The target was ATP-dependent dethiobiotin synthetase BioD.

Target sequence: MSIFFVTGTDTDAGKTLVSSALLWRARHMGLTTLGIKPIASGCEQQDGGWRNRDALSLQQQSWPQLDYALHNPLRFPEAIAPHIAAELHGQHLSVTSVEQALQPVLAQKAQFTLIEGAGGWHLPLNNQGQMLSDWVAQHTWPVVLVIGLRLGCLNHASLTVSAIRQAGLTLAGWVVNHVDPDMPYQQENIATLQAIMSAPCLGRIPWLEQASAENAAPFLNLQSLHLVDVG

Starting binder sequence: MRRGENDTPEEKELRARARRLIDELGDLMWLLAEEYPRVRREAKAAGLSSSDPEVRRRLQAISRVARAASELEDALYRYLA

This is the structural model for those sequences.
């Protein structure tokens, strides 16, 4: 049983594409998989309640599939910072409330579990200084960093790695996601990332015409995550 | 008895070759990820869109290699485990 937390250099780094692709590949190798979106804002109304596109993608790549609320316990319709959305609905997020909300799904025993953050590494839970990253550190889960390759990503990646390291956590791997097909000097930016990272690169996803878990999966590898074969 | 401890020389050689091939497939996937955007840049410089039949053929070929390589990589990994 392996649990990783997936973070990104920014909101649009491609955490869900990478998470879904890793789950897809593990599922097709015969592993049981579980994708979790603890907190989601920008949810859309659907039959059965509010739904988030990231959480639906993770649920789709989970085997066996669970009820939606297990995959995404804390959800808000507003497309804003989750702690602000929570306050609009009379809710106060904290490390304790996140832990309590996630207990039922954390009791599930999948062979490969990915917990996907919202925004970047330091997601505020409240105005008292608690961050989602504090919850991750409490569990000492290894972290996978998704880097959206665009101007500014070198700074964001460097700061994120420093913050993960200062929290005493392991950076289990990183992924390059080519989010801007027109970015100049992409290879030079990747070379800089390789020079400053001290963890395995799990691969790089080119800009895809159809960005789906199945189409992205071949460009990522699971070997550096040391998952158990279920043959 | 530990896994692989009683392997014959032939079994040990097979496992060693499989491990080397897994490493080579990882290197191939890294290079293939650059081939996709290179084909797109070359097409754009030539005034062609991604709907051009030859550009589509080249991108599809890259995708087919990537899928086949990843499937073989996973099979080898499972065989060694």
């Amino acid at each position: 049983m392996s649990i990783f937390f997936v973070t990104g250099t920014d909101t649009d780094a491609g955490k869900t594409l990478v998470s879904s692709a890793l789950l897809w590949r593990a599922r097709h190798m015969g592993l049981t998989t579980l994708g979790i979106k603890p907190i989601a804002s920008g949810c859309e109304q659907q039959d059965g309640g509010w739904r988030n596109r990231d959480a639906l993608s993770l649920q789709q790549q989970s085997w066996p599939q669970l009820d939606y609320a297990l995959h995404n316990p804390l959800r808000f319709p507003e497309a804003i910072a989750p702690h602000i959305a929570a306050e609009l609905h009379g809710q106060h997020l904290s490390v304790t409330s996140v832990e309590q909300a996630l207990q039922p799904v954390l009791a599930q025993k999948a062979q490969f579990t990915l917990i996907e953050g919202a925004g970047g590494w330091h997601l505020p839970l409240n105005n008292q200084g608690q961050m989602l990253s504090d919850w991750v550190a409490q569990h000492t889960w290894p972290v996978v960093l998704v880097i959206g390759l665009r101007l500014g990503c070198l700074n964001h990646a460097s700061l994120t790695v420093s913050a993960i390291r200062q929290a005493g956590l392991t950076l289990a791997g990183w992924v390059v996601n080519h989010v801007d097909p027109d970015m100049p000097y992409q290879q030079e930016n990747i070379a800089t990332l390789q020079a400053i990272m001290s963890a395995p690169c799990l691969g790089r996803i080119p800009w895809l015409e159809q960005a789906s878990a199945e189409n992205a999966a071949p460009f990522l590898n699971l070997q550096s995550l040391h998952l158990v074969d279920v043959g | 008895m530990r896994r692989g401890e009683n392997d014959t020389p032939e079994e040990k050689e097979l496992r060693a070759r499989a491990r080397r091939l897994i490493d080579e497939l990882g290197d191939l996937m890294w290079l293939l990820a650059e081939e996709y955007p290179r084909v797109r840049r070359e097409a754009k410089a030539a005034g062609l869109s991604s709907s051009d039949p030859e550009v589509r053929r080249r991108l599809q070929a890259i995708s087919r290699v990537a899928r086949a390589a990843s499937e073989l990589e996973d099979a080898l990994y499972r065989y060694l485990a």

All structures and binding effects described here are model predictions, and experiments might show otherwise.

## Step 1: Y36T

With Y36T introduced, the predicted verdict for binding was impairment. Tyr36, in the binder's first helix, had rested against Pro206 and Leu208 in a target loop, whereas threonine reached only Pro206. The shorter side chain probably covered too little of this nonpolar surface. The starting design remained the template.

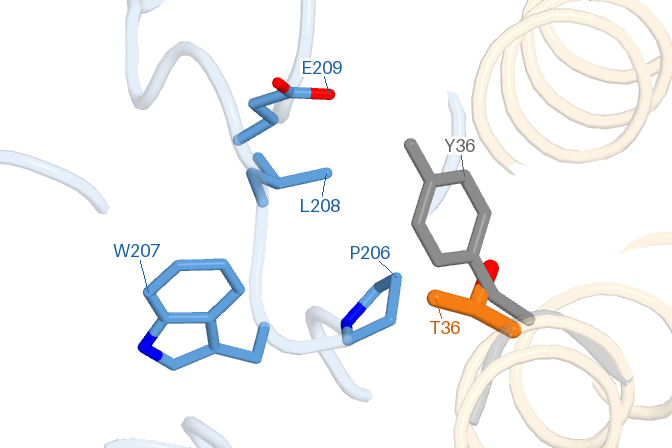
Y36T beside target Pro206, Trp207, Leu208 and Glu209, with the old side chain gray, the new one orange and target residues blue. The close-ups each come from a single predicted structure, whose polar contacts are dashed; the text counts only contacts that most of the models share.

## Step 2: D74Y/Y77Q

The D74Y/Y77Q variant showed greatly reduced binding in the prediction. In the binder's second helix, Tyr74 kept contact with target Met29 but gave up the aspartate's salt bridge to target Arg25. Gln77 merely grazed target Gln223, where tyrosine had lain against both that residue and Met29. Elsewhere, the binder's own Met29 lost its contacts, and its Arg78 lost a hydrogen bond to the target backbone. The damage could not be divided between the mutations, and both were discarded.

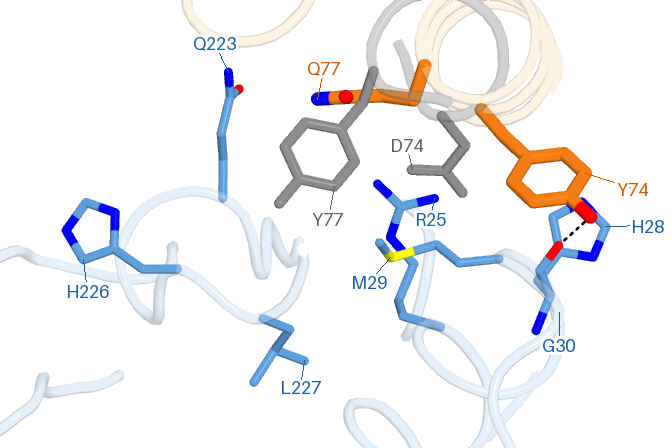
D74Y/Y77Q with target Arg25, Met29 and Gln223.

## Step 3: R40Y

The change to R40Y left the binder's predicted hold neither appreciably tighter nor looser. Arg40, in the first helix, had touched target Trp207 and formed a salt bridge with Glu209. Tyrosine stayed against Trp207 and reached target Pro181, perhaps making up in nonpolar contact for the lost charge pair. The template kept arginine.

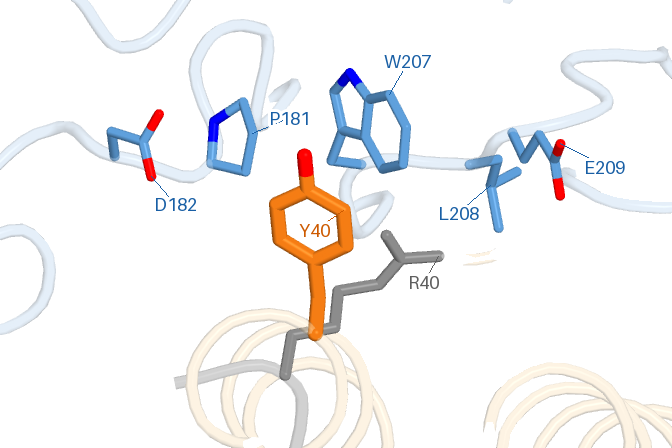
R40Y with target Pro181, Trp207 and Glu209.

## Step 4: D74E

When D74E was introduced, the computed result was impaired binding. Glutamate preserved the charge but settled against target His28, giving up the salt bridge to Arg25 and the contact with Met29. Binder Arg78 again lost its hydrogen bond to the target backbone. An extra methylene apparently put the carboxylate out of register, and Asp74 was retained.

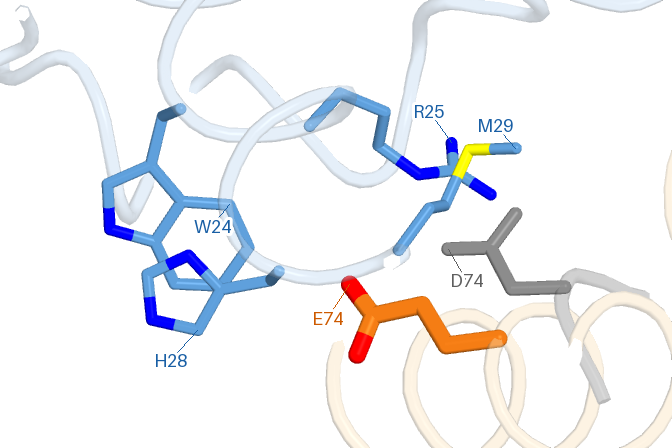
D74E with target Arg25, His28 and Met29.

## Step 5: M29Q

The M29Q variant showed improved predicted binding. The binder's Met29, in the first helix, had leaned on target Pro218 and Phe219. Glutamine instead donated a hydrogen bond to the backbone of Pro218. An amide of similar length can satisfy an exposed carbonyl as methionine cannot, which plausibly explained the gain. This variant became the template.

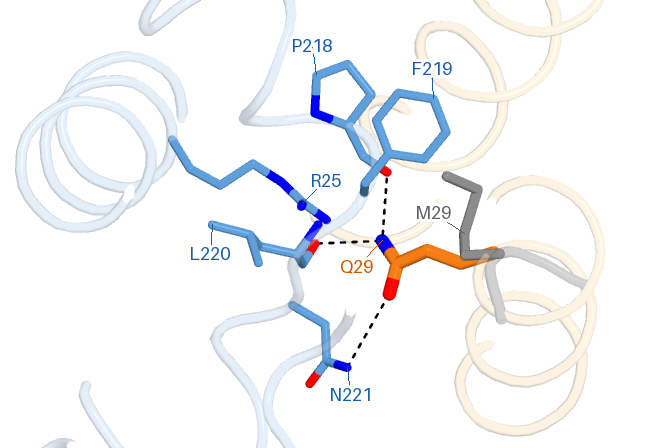
M29Q in the binder, with target Pro218, Phe219 and Leu220.

## Step 6: R67I

The next mutation, R67I, loosened the modelled hold on the target. Arg67, in the second helix, had formed a salt bridge with target Glu214, while isoleucine touched Pro218 instead. A short, branched side chain may have offered too little contact to replace the arginine, and it can also sit less comfortably in a helix. The mutation was dropped.

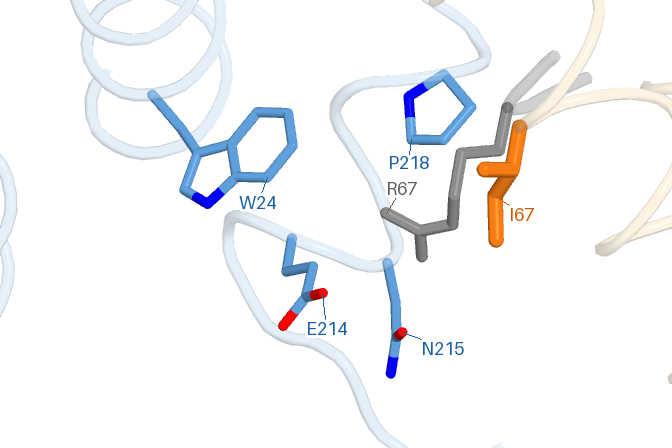
R67I with target Glu214 and Pro218.

## Step 7: R15K

With R15K in place, the predicted verdict was essentially no change. Arg15, in the first helix, had only brushed target Val230, and lysine made no lasting contact. Although binder Glu73 gained a hydrogen bond to target Gln223, position 15 seemed too peripheral for this conservative exchange to matter. The template was unchanged.

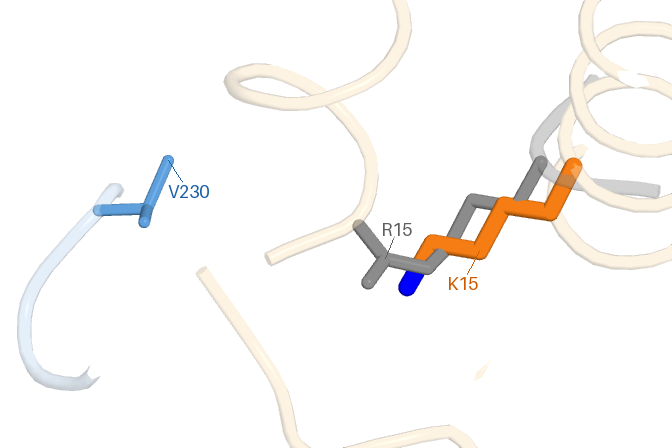
R15K with target Val230.

## Step 8: G26K/S63W

The G26K/S63W variant was predicted to bind better. Neither original residue had engaged the target consistently. Lys26, in the first helix, now lay along target Asn221 and hydrogen-bonded to Gln223 and Ser224. Trp63, in the second, covered target Glu214, Asn215, Pro218 and Phe219 and hydrogen-bonded to the Asn215 backbone. Binder Ala66 and Arg67 also gained contact with Pro218, and Arg67 with target Trp24.

Long side chains had apparently recruited unused surface, with an amine meeting polar groups and an indole meeting rings. Their separate contributions were unknown, and both entered the template.

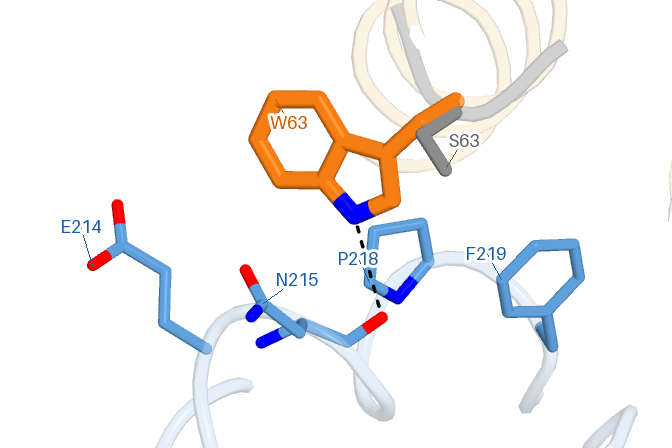
S63W with target Glu214, Asn215, Pro218 and Phe219.

## Step 9: E34K/E73F

The paired change E34K/E73F gave a looser predicted hold. Binder Glu34 and Glu73 had formed salt bridges with target Arg204 and Arg25, respectively. Lys34 placed a positive charge beside Arg204, while Phe73 touched target Asn221 and Gln223 but could not pair with Arg25. Binder Lys26 also lost its bond to target Ser224. Poorer charge complementarity was a likely cause, though neither mutation was tested alone. Both glutamates stayed.

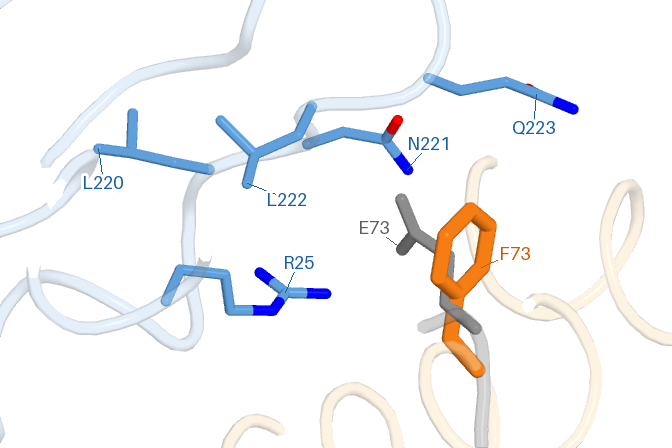
E73F with target Arg25, Asn221 and Gln223.

## Step 10: R40K

Introducing R40K produced no real change in computed binding. Lysine preserved the salt bridge to target Glu209 and hydrogen-bonded to the Trp207 backbone, in place of arginine's close contact with that residue. Farther away, binder Lys26 lost its hydrogen bonds while Glu73 gained one to target Gln223. Either basic residue seemed adequate, and the template kept Arg40.

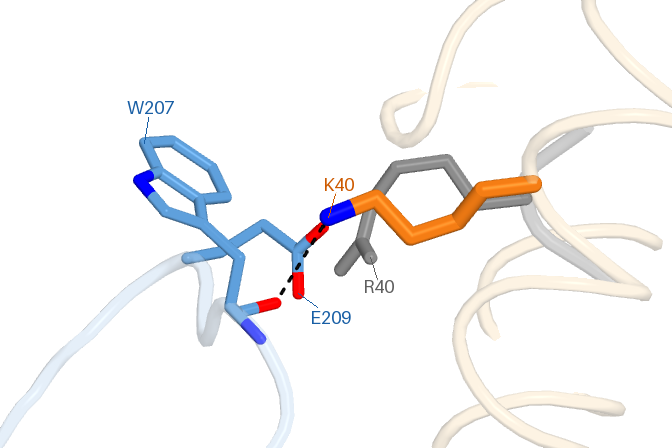
R40K with target Trp207 and Glu209.

## Step 11: S70F

The S70F variant showed sharply reduced binding in the model. Ser70, in the second helix, had sat against target Pro218, and phenylalanine touched Trp24 and Arg25 as well. However, binder Tyr77 lost its contact with target Leu222 and its hydrogen bond to the Leu227 backbone, and Lys26 lost its bond to target Ser224. The ring probably acted as a wedge in a tight space, disturbing more than it added. Serine was retained.

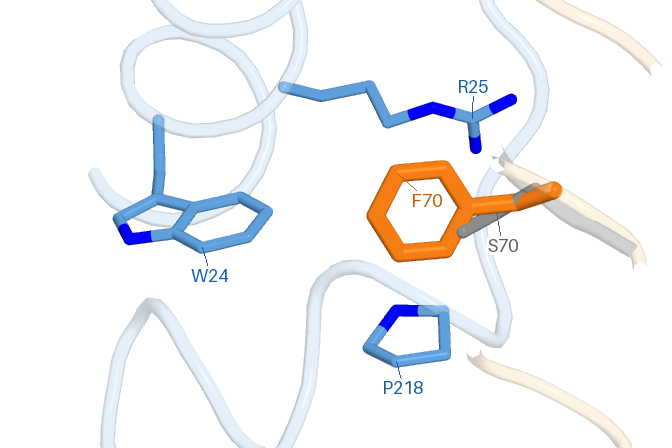
S70F with target Trp24, Arg25 and Pro218.

## Step 12: K26R/Q29E

The effect of K26R/Q29E on the predicted hold was to loosen it. Arg26 kept the hydrogen bond to target Gln223 but lost Asn221 and Ser224. Glu29 gained a salt bridge with target Arg25 while forfeiting glutamine's hydrogen bonds to the backbone of Pro218 and Leu220, as expected of a carboxylate with no hydrogen to donate. Binder Trp63 and Ala66 also slipped off Pro218. Either mutation could have been responsible, and neither was kept.

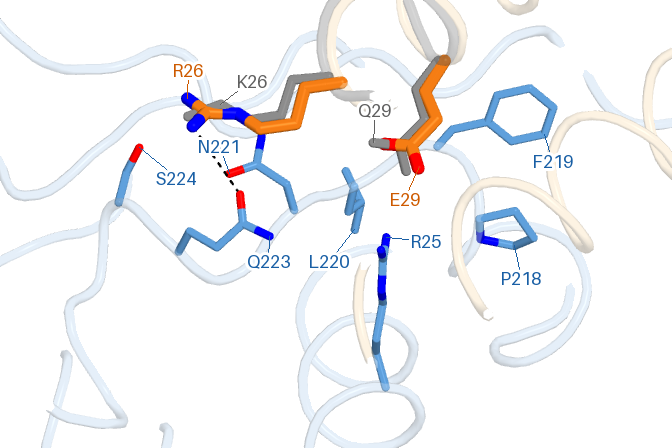
K26R/Q29E with target Arg25, Pro218, Leu220, Asn221, Gln223 and Ser224.

## Step 13: R67Y

When R67Y was introduced, predicted binding stayed about the same. Tyrosine gave up the salt bridge to target Glu214 but preserved arginine's contacts with Trp24 and Pro218. The charge pair was therefore apparently dispensable in this template. Reach and a broad surface may have distinguished tyrosine from the earlier isoleucine, although that was tested in a different background. Arg67 remained.

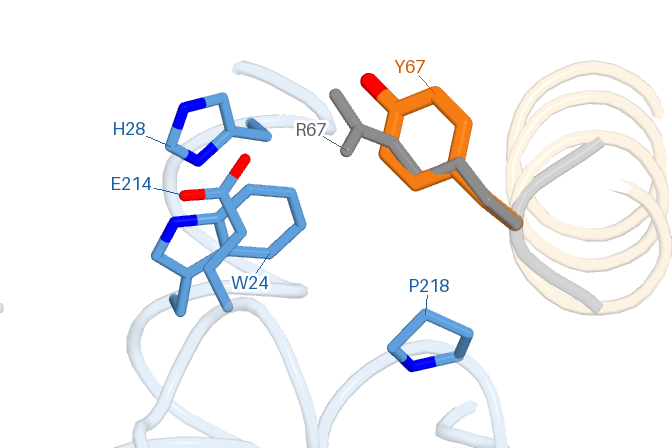
R67Y with target Trp24, Glu214 and Pro218.

## Step 14: P37N

The P37N variant showed improved binding in the prediction. Pro37, in the first helix, had scarcely reached target Pro206. Asparagine rested against it and hydrogen-bonded to target His178 and the Trp207 backbone. Binder Ala33 and Tyr36 gained contacts with the same loop, although Glu34 lost target Gln187 and Arg67 lost Trp24. The new polar bonds probably drove the gain, perhaps helped by removing a proline from the helix. The variant became the template.

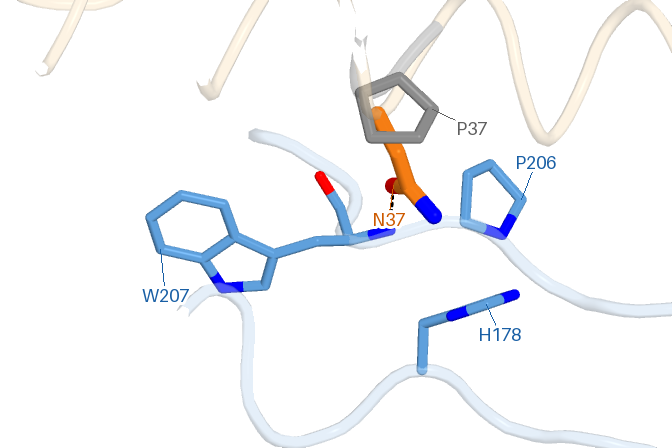
P37N with target His178, Pro206 and Trp207.

## Step 15: R40M

The mutation R40M left the computed hold much as it was. In this template, Arg40 had hydrogen-bonded to the backbone of target Trp207 and Leu208. Methionine lost those bonds but still lay against Trp207 and Glu209. Together with the tyrosine and lysine variants, this suggested that position 40 needed no particular charge. Arginine stayed.

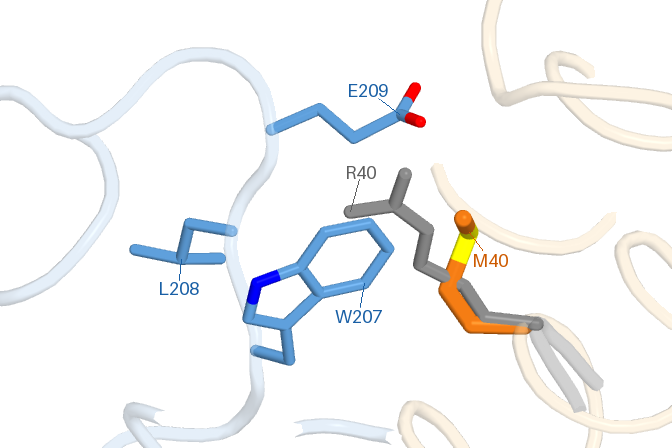
R40M with target Trp207, Leu208 and Glu209.

## Step 16: E34D

With E34D introduced, the predicted verdict was little or no change. The shorter acid, in the first helix, maintained the salt bridge to target Arg204 and nestled against that residue. Unlike the pairing at binder position 74, this one seemed tolerant of side-chain length. The template kept Glu34.

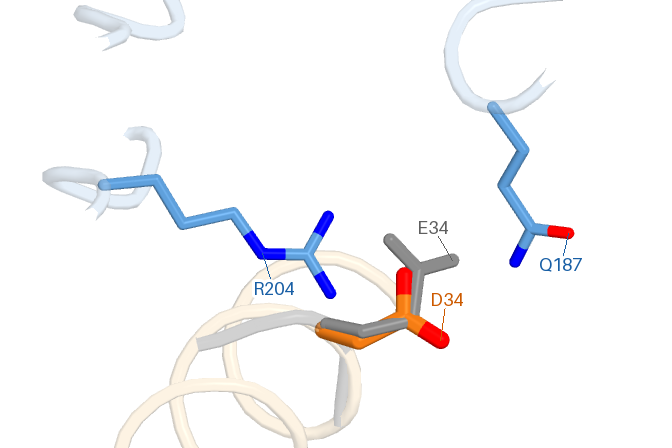
E34D with target Gln187 and Arg204.

## Step 17: A33L

The A33L variant showed reduced predicted binding. Ala33, in the first helix, had fitted against target Arg204, Pro206 and Phe219, and leucine reached His178 and Ile205 too. Meanwhile, binder Trp30 lost target Gly203, Tyr36 lost Trp207, and Lys26 traded contact with Asn221 for Gln223. The added bulk probably displaced the helix from a snug seat, and alanine was retained.

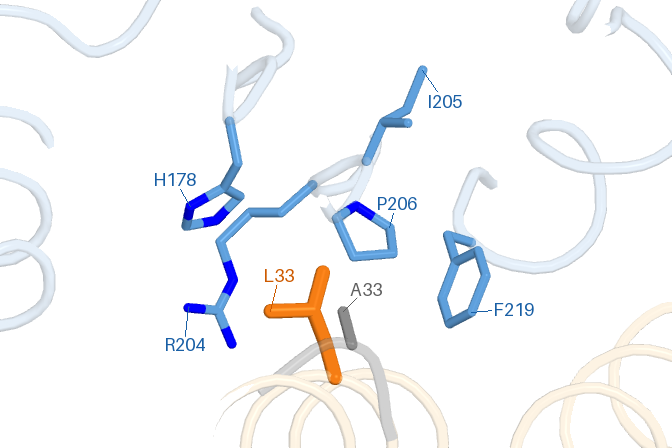
A33L with target His178, Arg204, Ile205, Pro206 and Phe219.

## What the predictions favored

The best design was the template from step 14, carrying G26K/M29Q/P37N/S63W. It was predicted to bind far better than the start, with a confidently modelled interface.

Final binder sequence: MRRGENDTPEEKELRARARRLIDELKDLQWLLAEEYNRVRREAKAAGLSSSDPEVRRRLQAIWRVARAASELEDALYRYLA

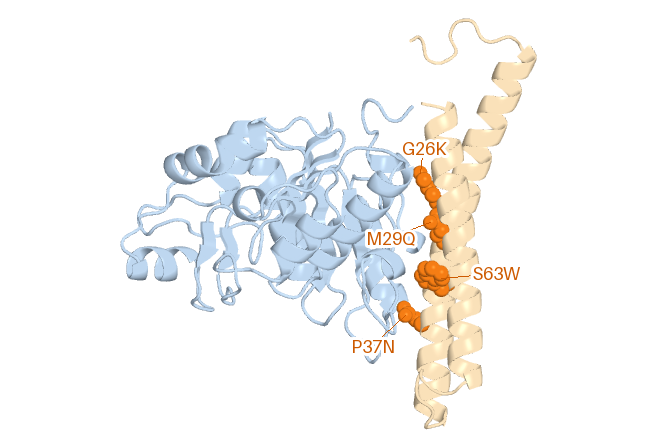
The final complex, with the target pale blue, the binder pale orange and side chains differing from the start as orange spheres.

The predictions favored amides at binder positions 29 and 37, where they could hydrogen-bond to the target backbone at Pro218, Leu220 and Trp207. They also favored Lys26 and Trp63 as a pair, the first near target Gln223 and Ser224 and the second over Pro218 and Phe219.

Other binder aromatics covered much of the remaining surface: Tyr36 on the target's Pro206–Leu208 loop, Tyr77 around target Met29 and Leu222, and Trp30, which was never varied, against target Ile190 and Arg204. Acids suited the target's arginines, with Glu73 and specifically the shorter Asp74 facing Arg25, and either acid at position 34 facing Arg204. Position 40 accepted varied long side chains, and position 67 accepted arginine or tyrosine.

The predictions disfavored bulk at the close-fitting binder positions 33 and 70, even when it added contacts, as well as short, branched replacements at 36 and 67. Paired mutations that removed the acids or the hydrogen-bond donor at position 29 also fared worse.